Biochemist: The target is a bacterial glyoxalase-like domain-containing protein.

Target sequence: MASAIHSSRDVIIRTDAWAEAVGFYGTVLGLPVTHRSETLVGFETGSFCLYVEKGPEHGPVFDFLVANVQAEKHRLVAAGCVVIEENAAIPHCYLRDPYGVVFNLGKVPAAC

Starting nanobody, numbered sequentially: EVQLVESGGGLVQAGGSLRLSCVASGITIRDHAIAWYRQPPGNERDWVATIVGEKTFYADSVKGRFTVSRDNAKNTLYLQMNSLEPEDTATYYCWDLLPDIWGQGTLVTVSS

Structure prediction before any mutation:
């Protein structure tokens, strides 16, 4: 049973109301910031990290870690998932499962 | 260099009013979520109010008595404090989450 998919601690949203969302999570909810850039802010929530990305509204996206993203993408599409967004440069590979959950396929870090 | 400079603090009797100012330089405050915090003597900093975009948020303890506003032409944030109580005695700070910059603070003392 050593080959089970695991999640990272990351959940991603994207919003065009980015500064407002960042202000809300960082002050109204009071979440500590773990990452800052011009387009992405990460917040610590305790059990997961909430990443708020600048851009057209999307999410939430859970992050599942796999050894081979392309192989898992093909396997999961055959099992009924739909690729909804893919970008090699970022990178990300977002799937929607048959039950409406959206998740990223991320590569397991080599040191893990 | 980003700077925030608070002013307008002073001594006021209970039931009175004060308006605090936070003048920003190095950023355009319209594009940032900026918040007021306060630190009562001998205590931790507490969140007071946030303005971001067209939205404002308030801590329950100040709701209905304090109003946060912004003058984009002057790059200045305001906190109008009405119906002041001795429990409002604190050093008031403004904070810009994105660069993680605090002002120097302005002391408000409310006498009974």
């Amino acid at each position: 049973m050593a080959s089970a998919i695991h999640s990272s601690r990351d959940v991603i949203i994207r919003t065009d109301a980015w500064a407002e969302a960042v202000g809300f999570y960082g002050t109204v909810l009071g979440l500590p910031v773990t990452h800052r850039s011009e387009t992405l802010v990460g917040f610590e929530t305790g059990s997961f990290c909430l990443y708020v990305e600048k851009g057209p509204e999307h999410g939430p996206v859970f992050d599942f870690l796999v050894a081979n993203v392309q192989a898992e993408k093909h396997r999961l599409v055959a099992a009924g998932c739909v690729v909804i967004e893919e970008n090699a440069a970022i990178p990300h590979c977002y799937l929607r499962d048959p039950y409406g959950v959206v998740f990223n396929l991320g590569k397991v870090p080599a040191a893990c | 260099e980003v700077q925030l400079v608070e002013s307008g603090g002073g001594l006021v009797q209970a039931g009175g009013s004060l308006r605090l100012s936070c003048v920003a330089s190095g950023i355009t405050i319209r594009d940032h979520a900026i918040a007021w915090y306060r630190q009562p003597p001998g205590n931790e900093r507490d969140w007071v109010a946030t303005i971001v975009g067209e939205k404002t948020f308030y801590a329950d303890s100040v709701k209905g008595r304090f109003t946060v506003s912004r003058d984009n032409a002057k790059n200045t944030l305001y906190l109008q404090m009405n119906s002041l109580e001795p429990e409002d005695t604190a050093t008031y700070y403004c904070w810009d989450l994105l660069p993680d910059i605090w002002g120097q603070g302005t002391l408000v003392t409310v006498s009974s």

Structural biologist: Every structure and every effect on binding here comes from computation, not experiment.

Biochemist: The first round swaps the binder's Asp31 to Trp in CDR1 and Leu98 to Asp in CDR3. What do the original residues touch?

Structural biologist: Asp31 grazes target Ala19, while Leu98 rests on target Trp18 and makes a backbone hydrogen bond to target Arg36. The predicted effect is negative, and no reliable pose emerges. Charge beside Trp18 may be unwelcome, but either swap could be responsible.

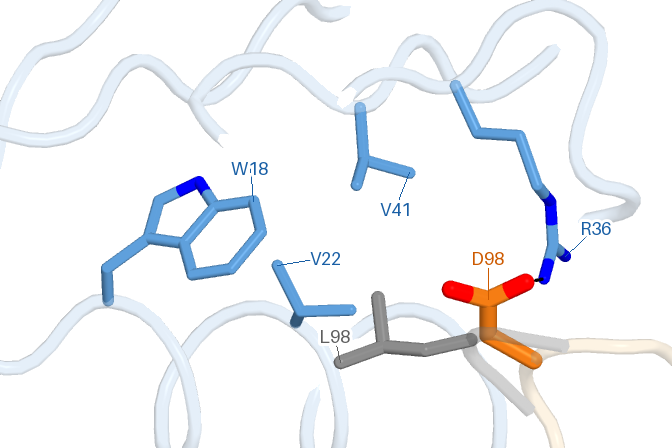
Leu98 to Asp near target Trp18, Val22 and Arg36, with the old side chain gray, the new one orange and target residues blue. Here and below, any dashes link polar atoms that lie close in one sampled model; only those that persist from model to model count as bonds in the text.

Biochemist: What about Thr50 to Tyr with Val52 to Lys, both in CDR2?

Structural biologist: Thr50 hydrogen-bonds to target Thr27, and Val52 sits against target Ala19 and Glu20. The pair is predicted to be harmful. The binder's placement becomes uncertain, perhaps because larger side chains fit poorly against this helix.

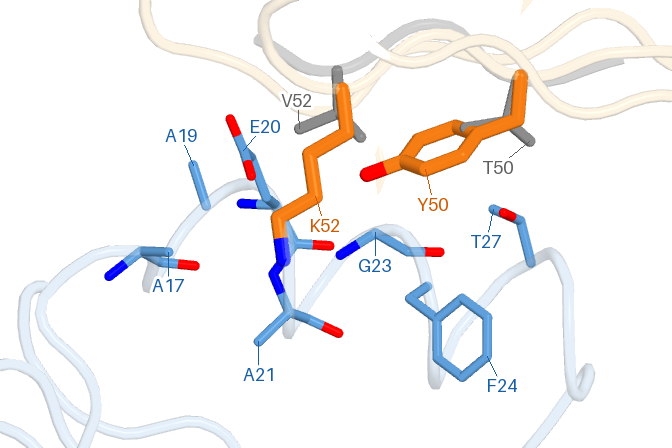
Val52 to Lys and Thr50 to Tyr, overlaid on the earlier pose near target Ala19, Glu20 and Thr27.

Biochemist: And Phe57 to Leu in CDR2 with Trp95 to Tyr in CDR3?

Structural biologist: Phe57 covers target Phe24 and Val28, and Trp95 leans on target Thr27. The predicted effect is negative, again without a dependable pose. Both swaps shrink an aromatic side chain, which may cost nonpolar contact.

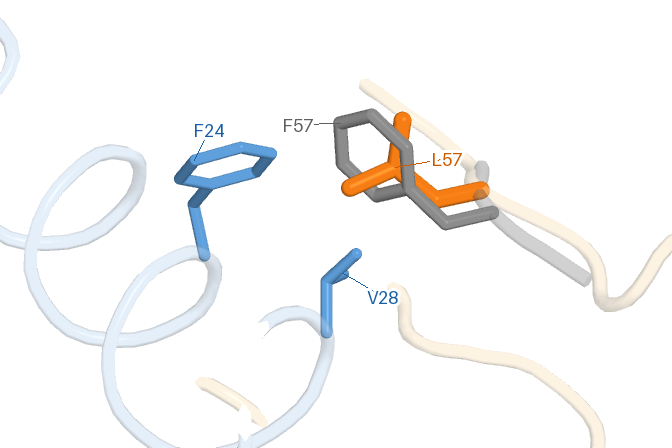
Phe57 to Leu beside target Phe24 and Val28.

Biochemist: What does Ala33 to Ile do in CDR1?

Structural biologist: Ala33 only brushes target Ala19 and Gly23. This swap is predicted to be very helpful, and it enters the working design. Isoleucine settles against target Ala19 and Val22, probably filling nonpolar space that a methyl group leaves open.

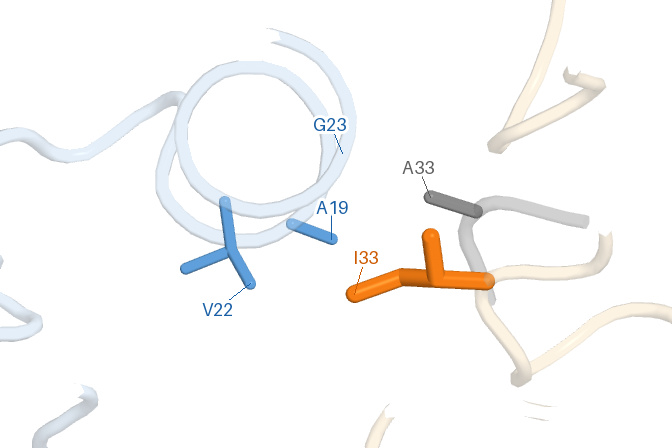
Ala33 to Ile near target Ala19, Val22 and Gly23.

Biochemist: How about Leu97 to Phe in CDR3?

Structural biologist: Leu97 contacts target Val22, and its backbone hydrogen-bonds to target Arg36. The predicted effect is negative. Phenylalanine keeps both and adds contact with target Val33, Arg36, Val41 and Phe43, while binder Leu98 shifts from target Trp18 toward Arg36 and Glu38. The ring may be too bulky to sit comfortably, despite touching more.

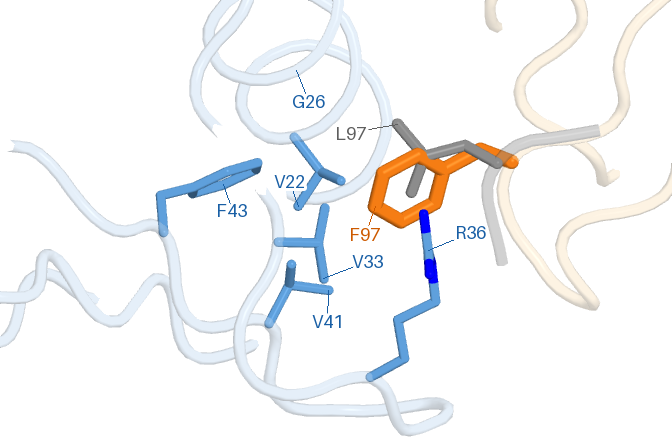
Leu97 to Phe among target Val22, Val33, Arg36, Val41 and Phe43.

Biochemist: The next round combines Arg30 to Glu in CDR1 with Pro99 to Thr in CDR3.

Structural biologist: Neither original residue touches the target consistently. Together the swaps are predicted to be helpful, so both join the working design. The new residues make no lasting contact either, and binder Leu98 loosens from target Trp18. The contacts don't explain the gain, and neither swap can be credited alone.

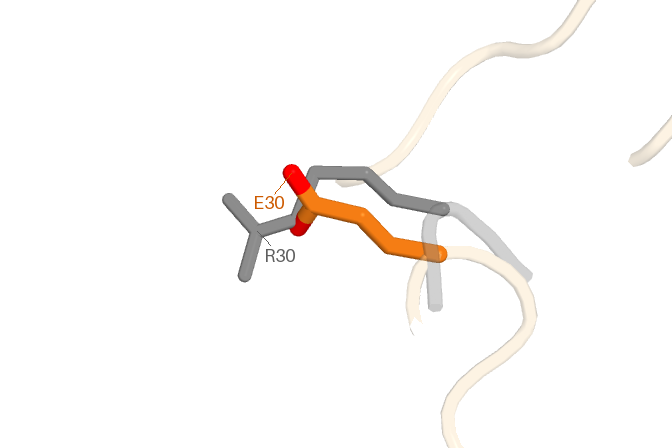
Arg30 to Glu, with no target residue close enough to draw.

Biochemist: Suppose we swap Thr50 to Gln and Leu97 to Met.

Structural biologist: Thr50 nestles against target Thr27 and hydrogen-bonds to it. Leu97 now lies on target Val22, Gly26 and Val33, with its backbone bond to Arg36. The predicted effect is strongly negative, with no trustworthy pose. Longer, more flexible side chains may suit one or both sites poorly.

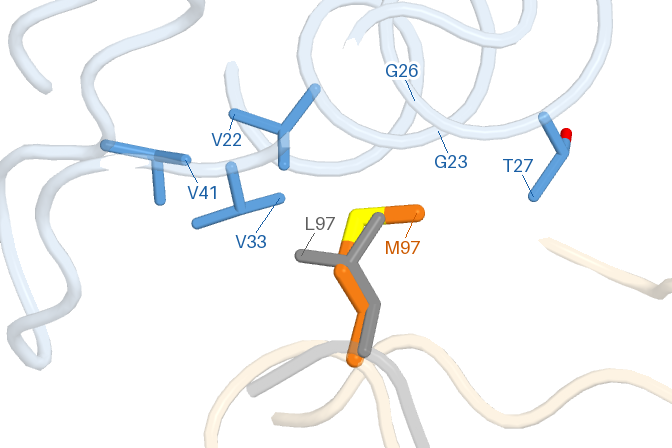
Leu97 to Met near target Val22, Gly26 and Val33.

Biochemist: What happens with Asp100 to Glu in CDR3?

Structural biologist: Asp100 lies against target Arg36 and forms a salt bridge with it. The swap is predicted to be very harmful. Glutamate preserves those contacts, but binder Leu97 loses its backbone bond to Arg36. The extra methylene plausibly disturbs the spacing that allows both interactions at once.

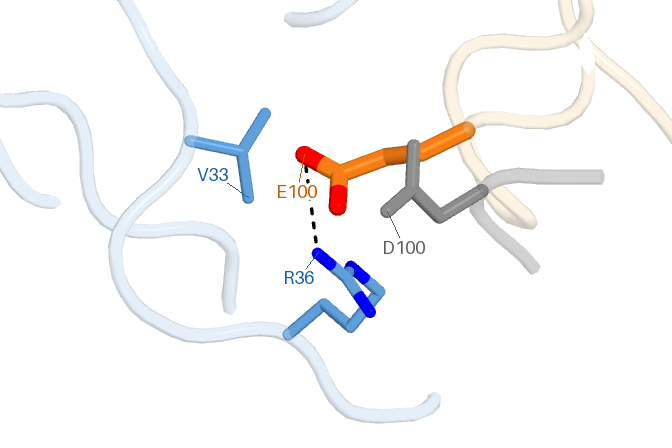
Asp100 to Glu near target Arg36 and Val33.

Biochemist: And Val52 to Met?

Structural biologist: Starting from valine's contact with target Ala19 and Glu20, the predicted effect is negative. Methionine also reaches target Gly23, and binder Lys55 gains a salt bridge to target Glu20, but binder Phe57 leaves target Phe24. The longer chain may unsettle the neighboring aromatic packing.

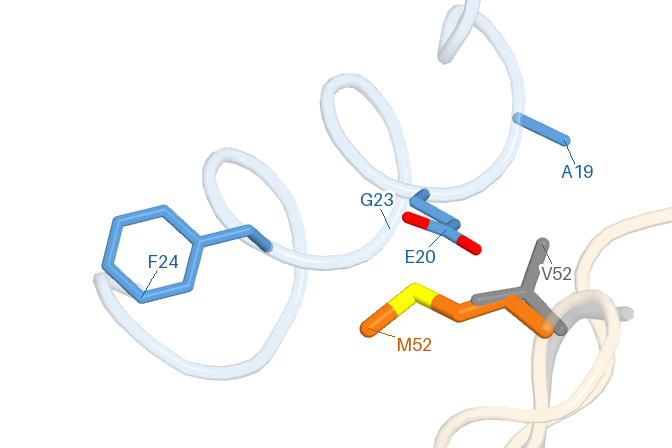
Val52 to Met near target Ala19, Glu20, Gly23 and Phe24.

Biochemist: What about Ile33 to Leu together with Leu97 to Ala?

Structural biologist: The two residues share target Val22, with Ile33 also on Ala19 and Leu97 on Gly26 and Val33. This combination is predicted to be very harmful, and the pose cannot be trusted. Trimming one side chain and reshaping the other may leave Val22 poorly covered.

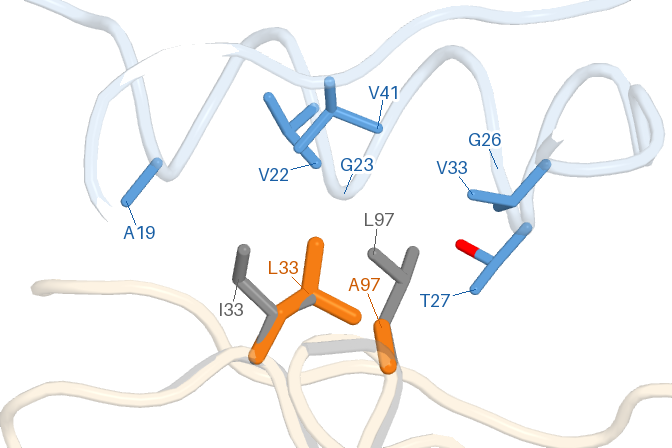
Leu97 to Ala and Ile33 to Leu, overlaid on the earlier pose near target Ala19, Val22 and Val33.

Biochemist: How does Thr50 to Tyr fare by itself?

Structural biologist: Threonine's partner is target Thr27, and the predicted effect of replacing it is strongly negative. Tyrosine hydrogen-bonds to the backbone of target Glu20 and Phe24 and presses on Gly23, Phe24 and Thr27. Binder Lys55 and Phe57 gain interactions with target Glu20, but Phe57 loses target Phe24 and Val28, and binder Leu97 loses target Gly26. The ring seems to wedge its neighbors off their nonpolar contacts.

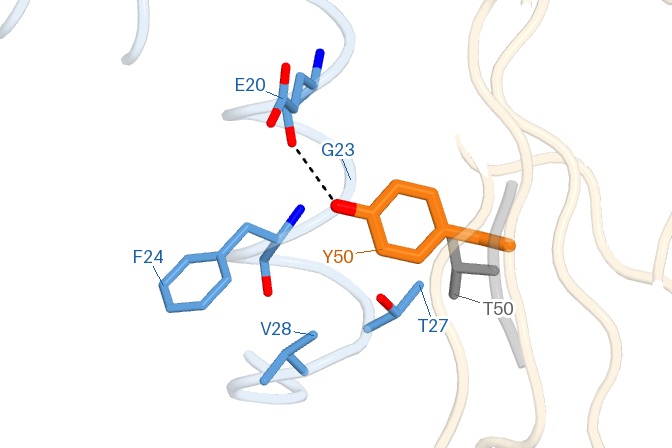
Thr50 to Tyr near target Glu20, Gly23, Phe24 and Thr27.

Biochemist: And Leu98 to Val?

Structural biologist: In the working design, Leu98 only skims target Trp18, Arg36, Ser37 and Val41. The swap is predicted to be harmful. Valine skims the same residues except Val41, and so small a difference doesn't clearly account for the result.

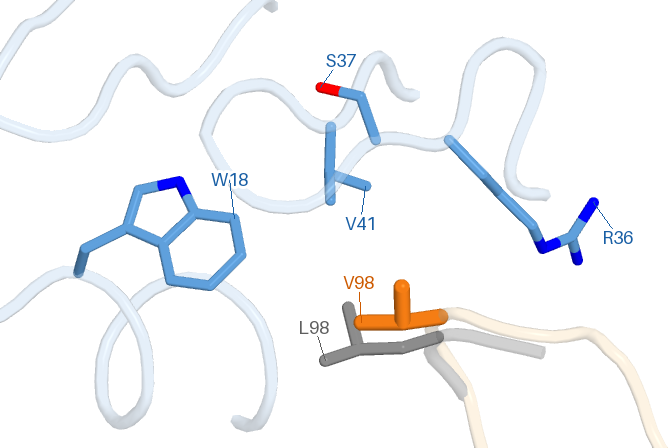
Leu98 to Val near target Trp18, Arg36, Ser37 and Val41.

Biochemist: This round pairs Ile33 to Tyr with Leu97 to Trp.

Structural biologist: These are the aliphatic residues that meet over target Val22. The predicted effect is strongly negative, and no convincing arrangement is found. There is probably too little room for both rings, though their separate effects are unknown.

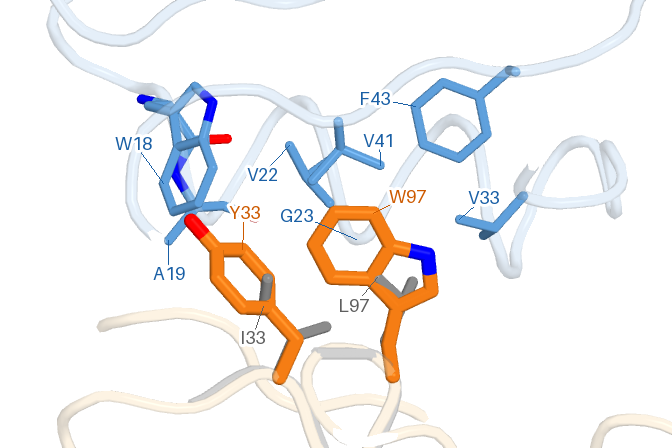
Leu97 to Trp and Ile33 to Tyr, overlaid on the earlier pose near target Trp18, Val22, Val33 and Phe43.

Biochemist: What of Ile33 to Met with Trp95 to Asp?

Structural biologist: Ile33 rests on target Ala19 and Val22, while Trp95 now only grazes target Gly26, Thr27 and Arg36. The pair is predicted to be very harmful. Methionine keeps isoleucine's partners and adds target Trp18, whereas aspartate makes no stable contact. Tryptophan may support the binder's own loop, or isoleucine's shape may matter; this round can't separate them.

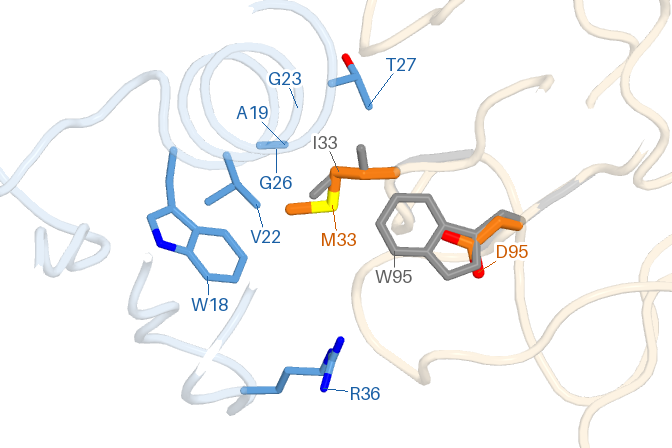
Ile33 to Met and Trp95 to Asp near target Trp18, Ala19, Val22, Thr27 and Arg36.

Biochemist: What does Lys55 to Arg do in CDR2?

Structural biologist: Lys55 lies against target Glu20. The swap is predicted to be harmless but no real gain, so lysine stays. Arginine keeps the contact and adds a salt bridge to Glu20, which may be worth little if water competes for the charges.

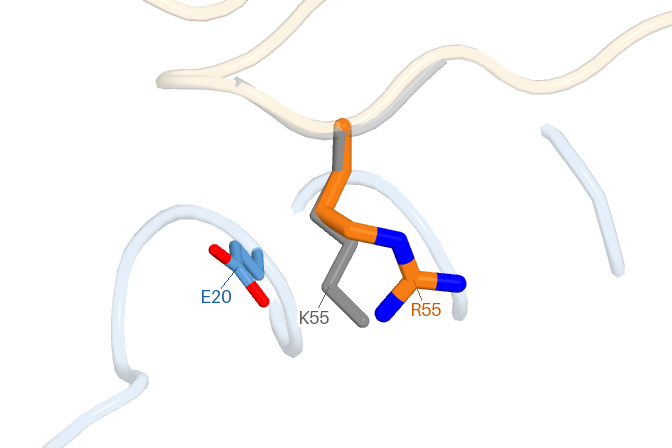
Lys55 to Arg beside target Glu20.

Biochemist: And Asp100 to Ser?

Structural biologist: That replaces the salt-bridge partner of target Arg36, and the predicted effect is negative. Serine hydrogen-bonds to Arg36 but loses the charge pairing and packing. Since glutamate fares badly too, the site appears to need both aspartate's charge and its length.

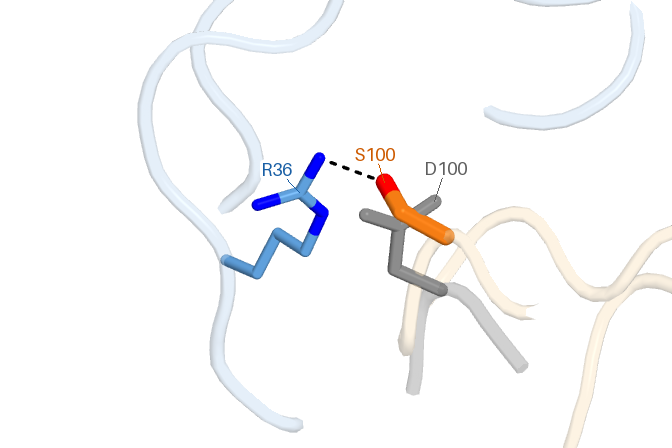
Asp100 to Ser beside target Arg36.

Biochemist: What about Leu97 to Ala alone?

Structural biologist: Leucine spans target Val22, Gly26 and Val33, and cutting it back is predicted to be very harmful. No reliable pose remains. Alanine has the same backbone groups to offer target Arg36, so the missing nonpolar bulk is the likely cause.

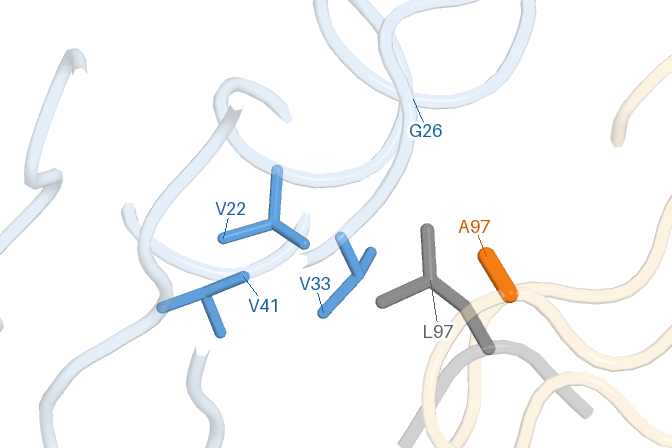
Leu97 to Ala near target Val22, Gly26, Val33 and Val41.

Biochemist: And Leu97 to Glu?

Structural biologist: The same leucine contacts are in play, and the predicted effect is strongly negative. Glutamate retains target Val22 and the backbone bond to Arg36 but loses Gly26 and Val33, while binder Leu98 regains target Trp18. A carboxylate probably gives up water here with little to compensate among the valines.

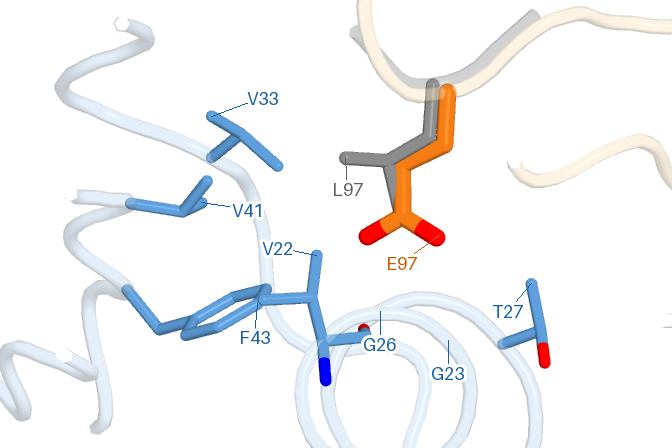
Leu97 to Glu near target Val22, Gly26, Val33 and Val41.

Biochemist: How about Phe57 to Trp?

Structural biologist: Phe57 sits on target Phe24 and Val28. The predicted effect is positive, and the working design takes the swap. Tryptophan keeps both contacts and extends to target Glu20, so the broader ring likely covers more of the helix without giving up the nonpolar patch.

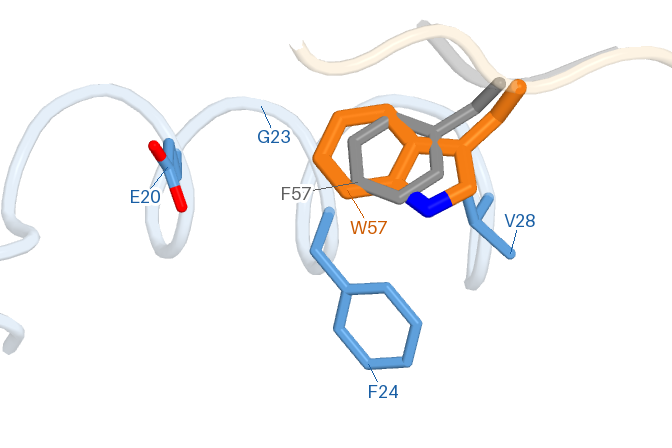
Phe57 to Trp near target Glu20, Phe24 and Val28.

Biochemist: Which design comes out best overall?

Structural biologist: The one carrying Arg30 to Glu, Ala33 to Ile, Phe57 to Trp and Pro99 to Thr. Its predicted binding is far better than the start's, and its interface is modelled with confidence.

Final sequence: EVQLVESGGGLVQAGGSLRLSCVASGITIEDHIIAWYRQPPGNERDWVATIVGEKTWYADSVKGRFTVSRDNAKNTLYLQMNSLEPEDTATYYCWDLLTDIWGQGTLVTVSS

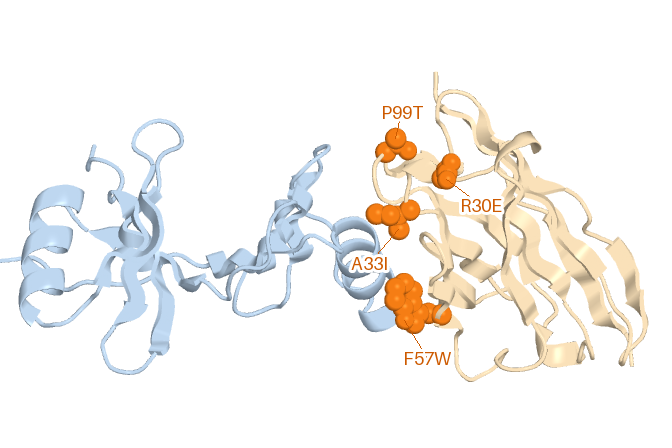
The final complex, with the target pale blue, the binder pale orange and side chains that differ from the start as orange spheres.

Biochemist: So what does this target want from a binder?

Structural biologist: The predictions favor close nonpolar coverage of its helical surface from Ala19 to Val28. Binder Ile33 and Leu97 supply medium-sized aliphatic side chains around target Val22. A broad aromatic at binder position 57 covers target Phe24 and Val28, alongside framework Trp47 on target Thr27 and Val28, although that tryptophan is never varied. Binder Thr50 and Val52 do best staying compact, with threonine hydrogen-bonding to target Thr27.

At target Arg36, the predictions favor a short acidic side chain, binder Asp100, together with the backbone bond from Leu97. Binder position 55 accepts lysine or arginine, and position 98 prefers leucine to valine. Glu30 and Thr99 are favored as a pair, for unclear reasons.

The predictions argue against shrinking, charging or enlarging Leu97, adding bulk at 50 or 52, and lengthening or neutralizing Asp100. New contacts tend not to pay when they displace the packing already there.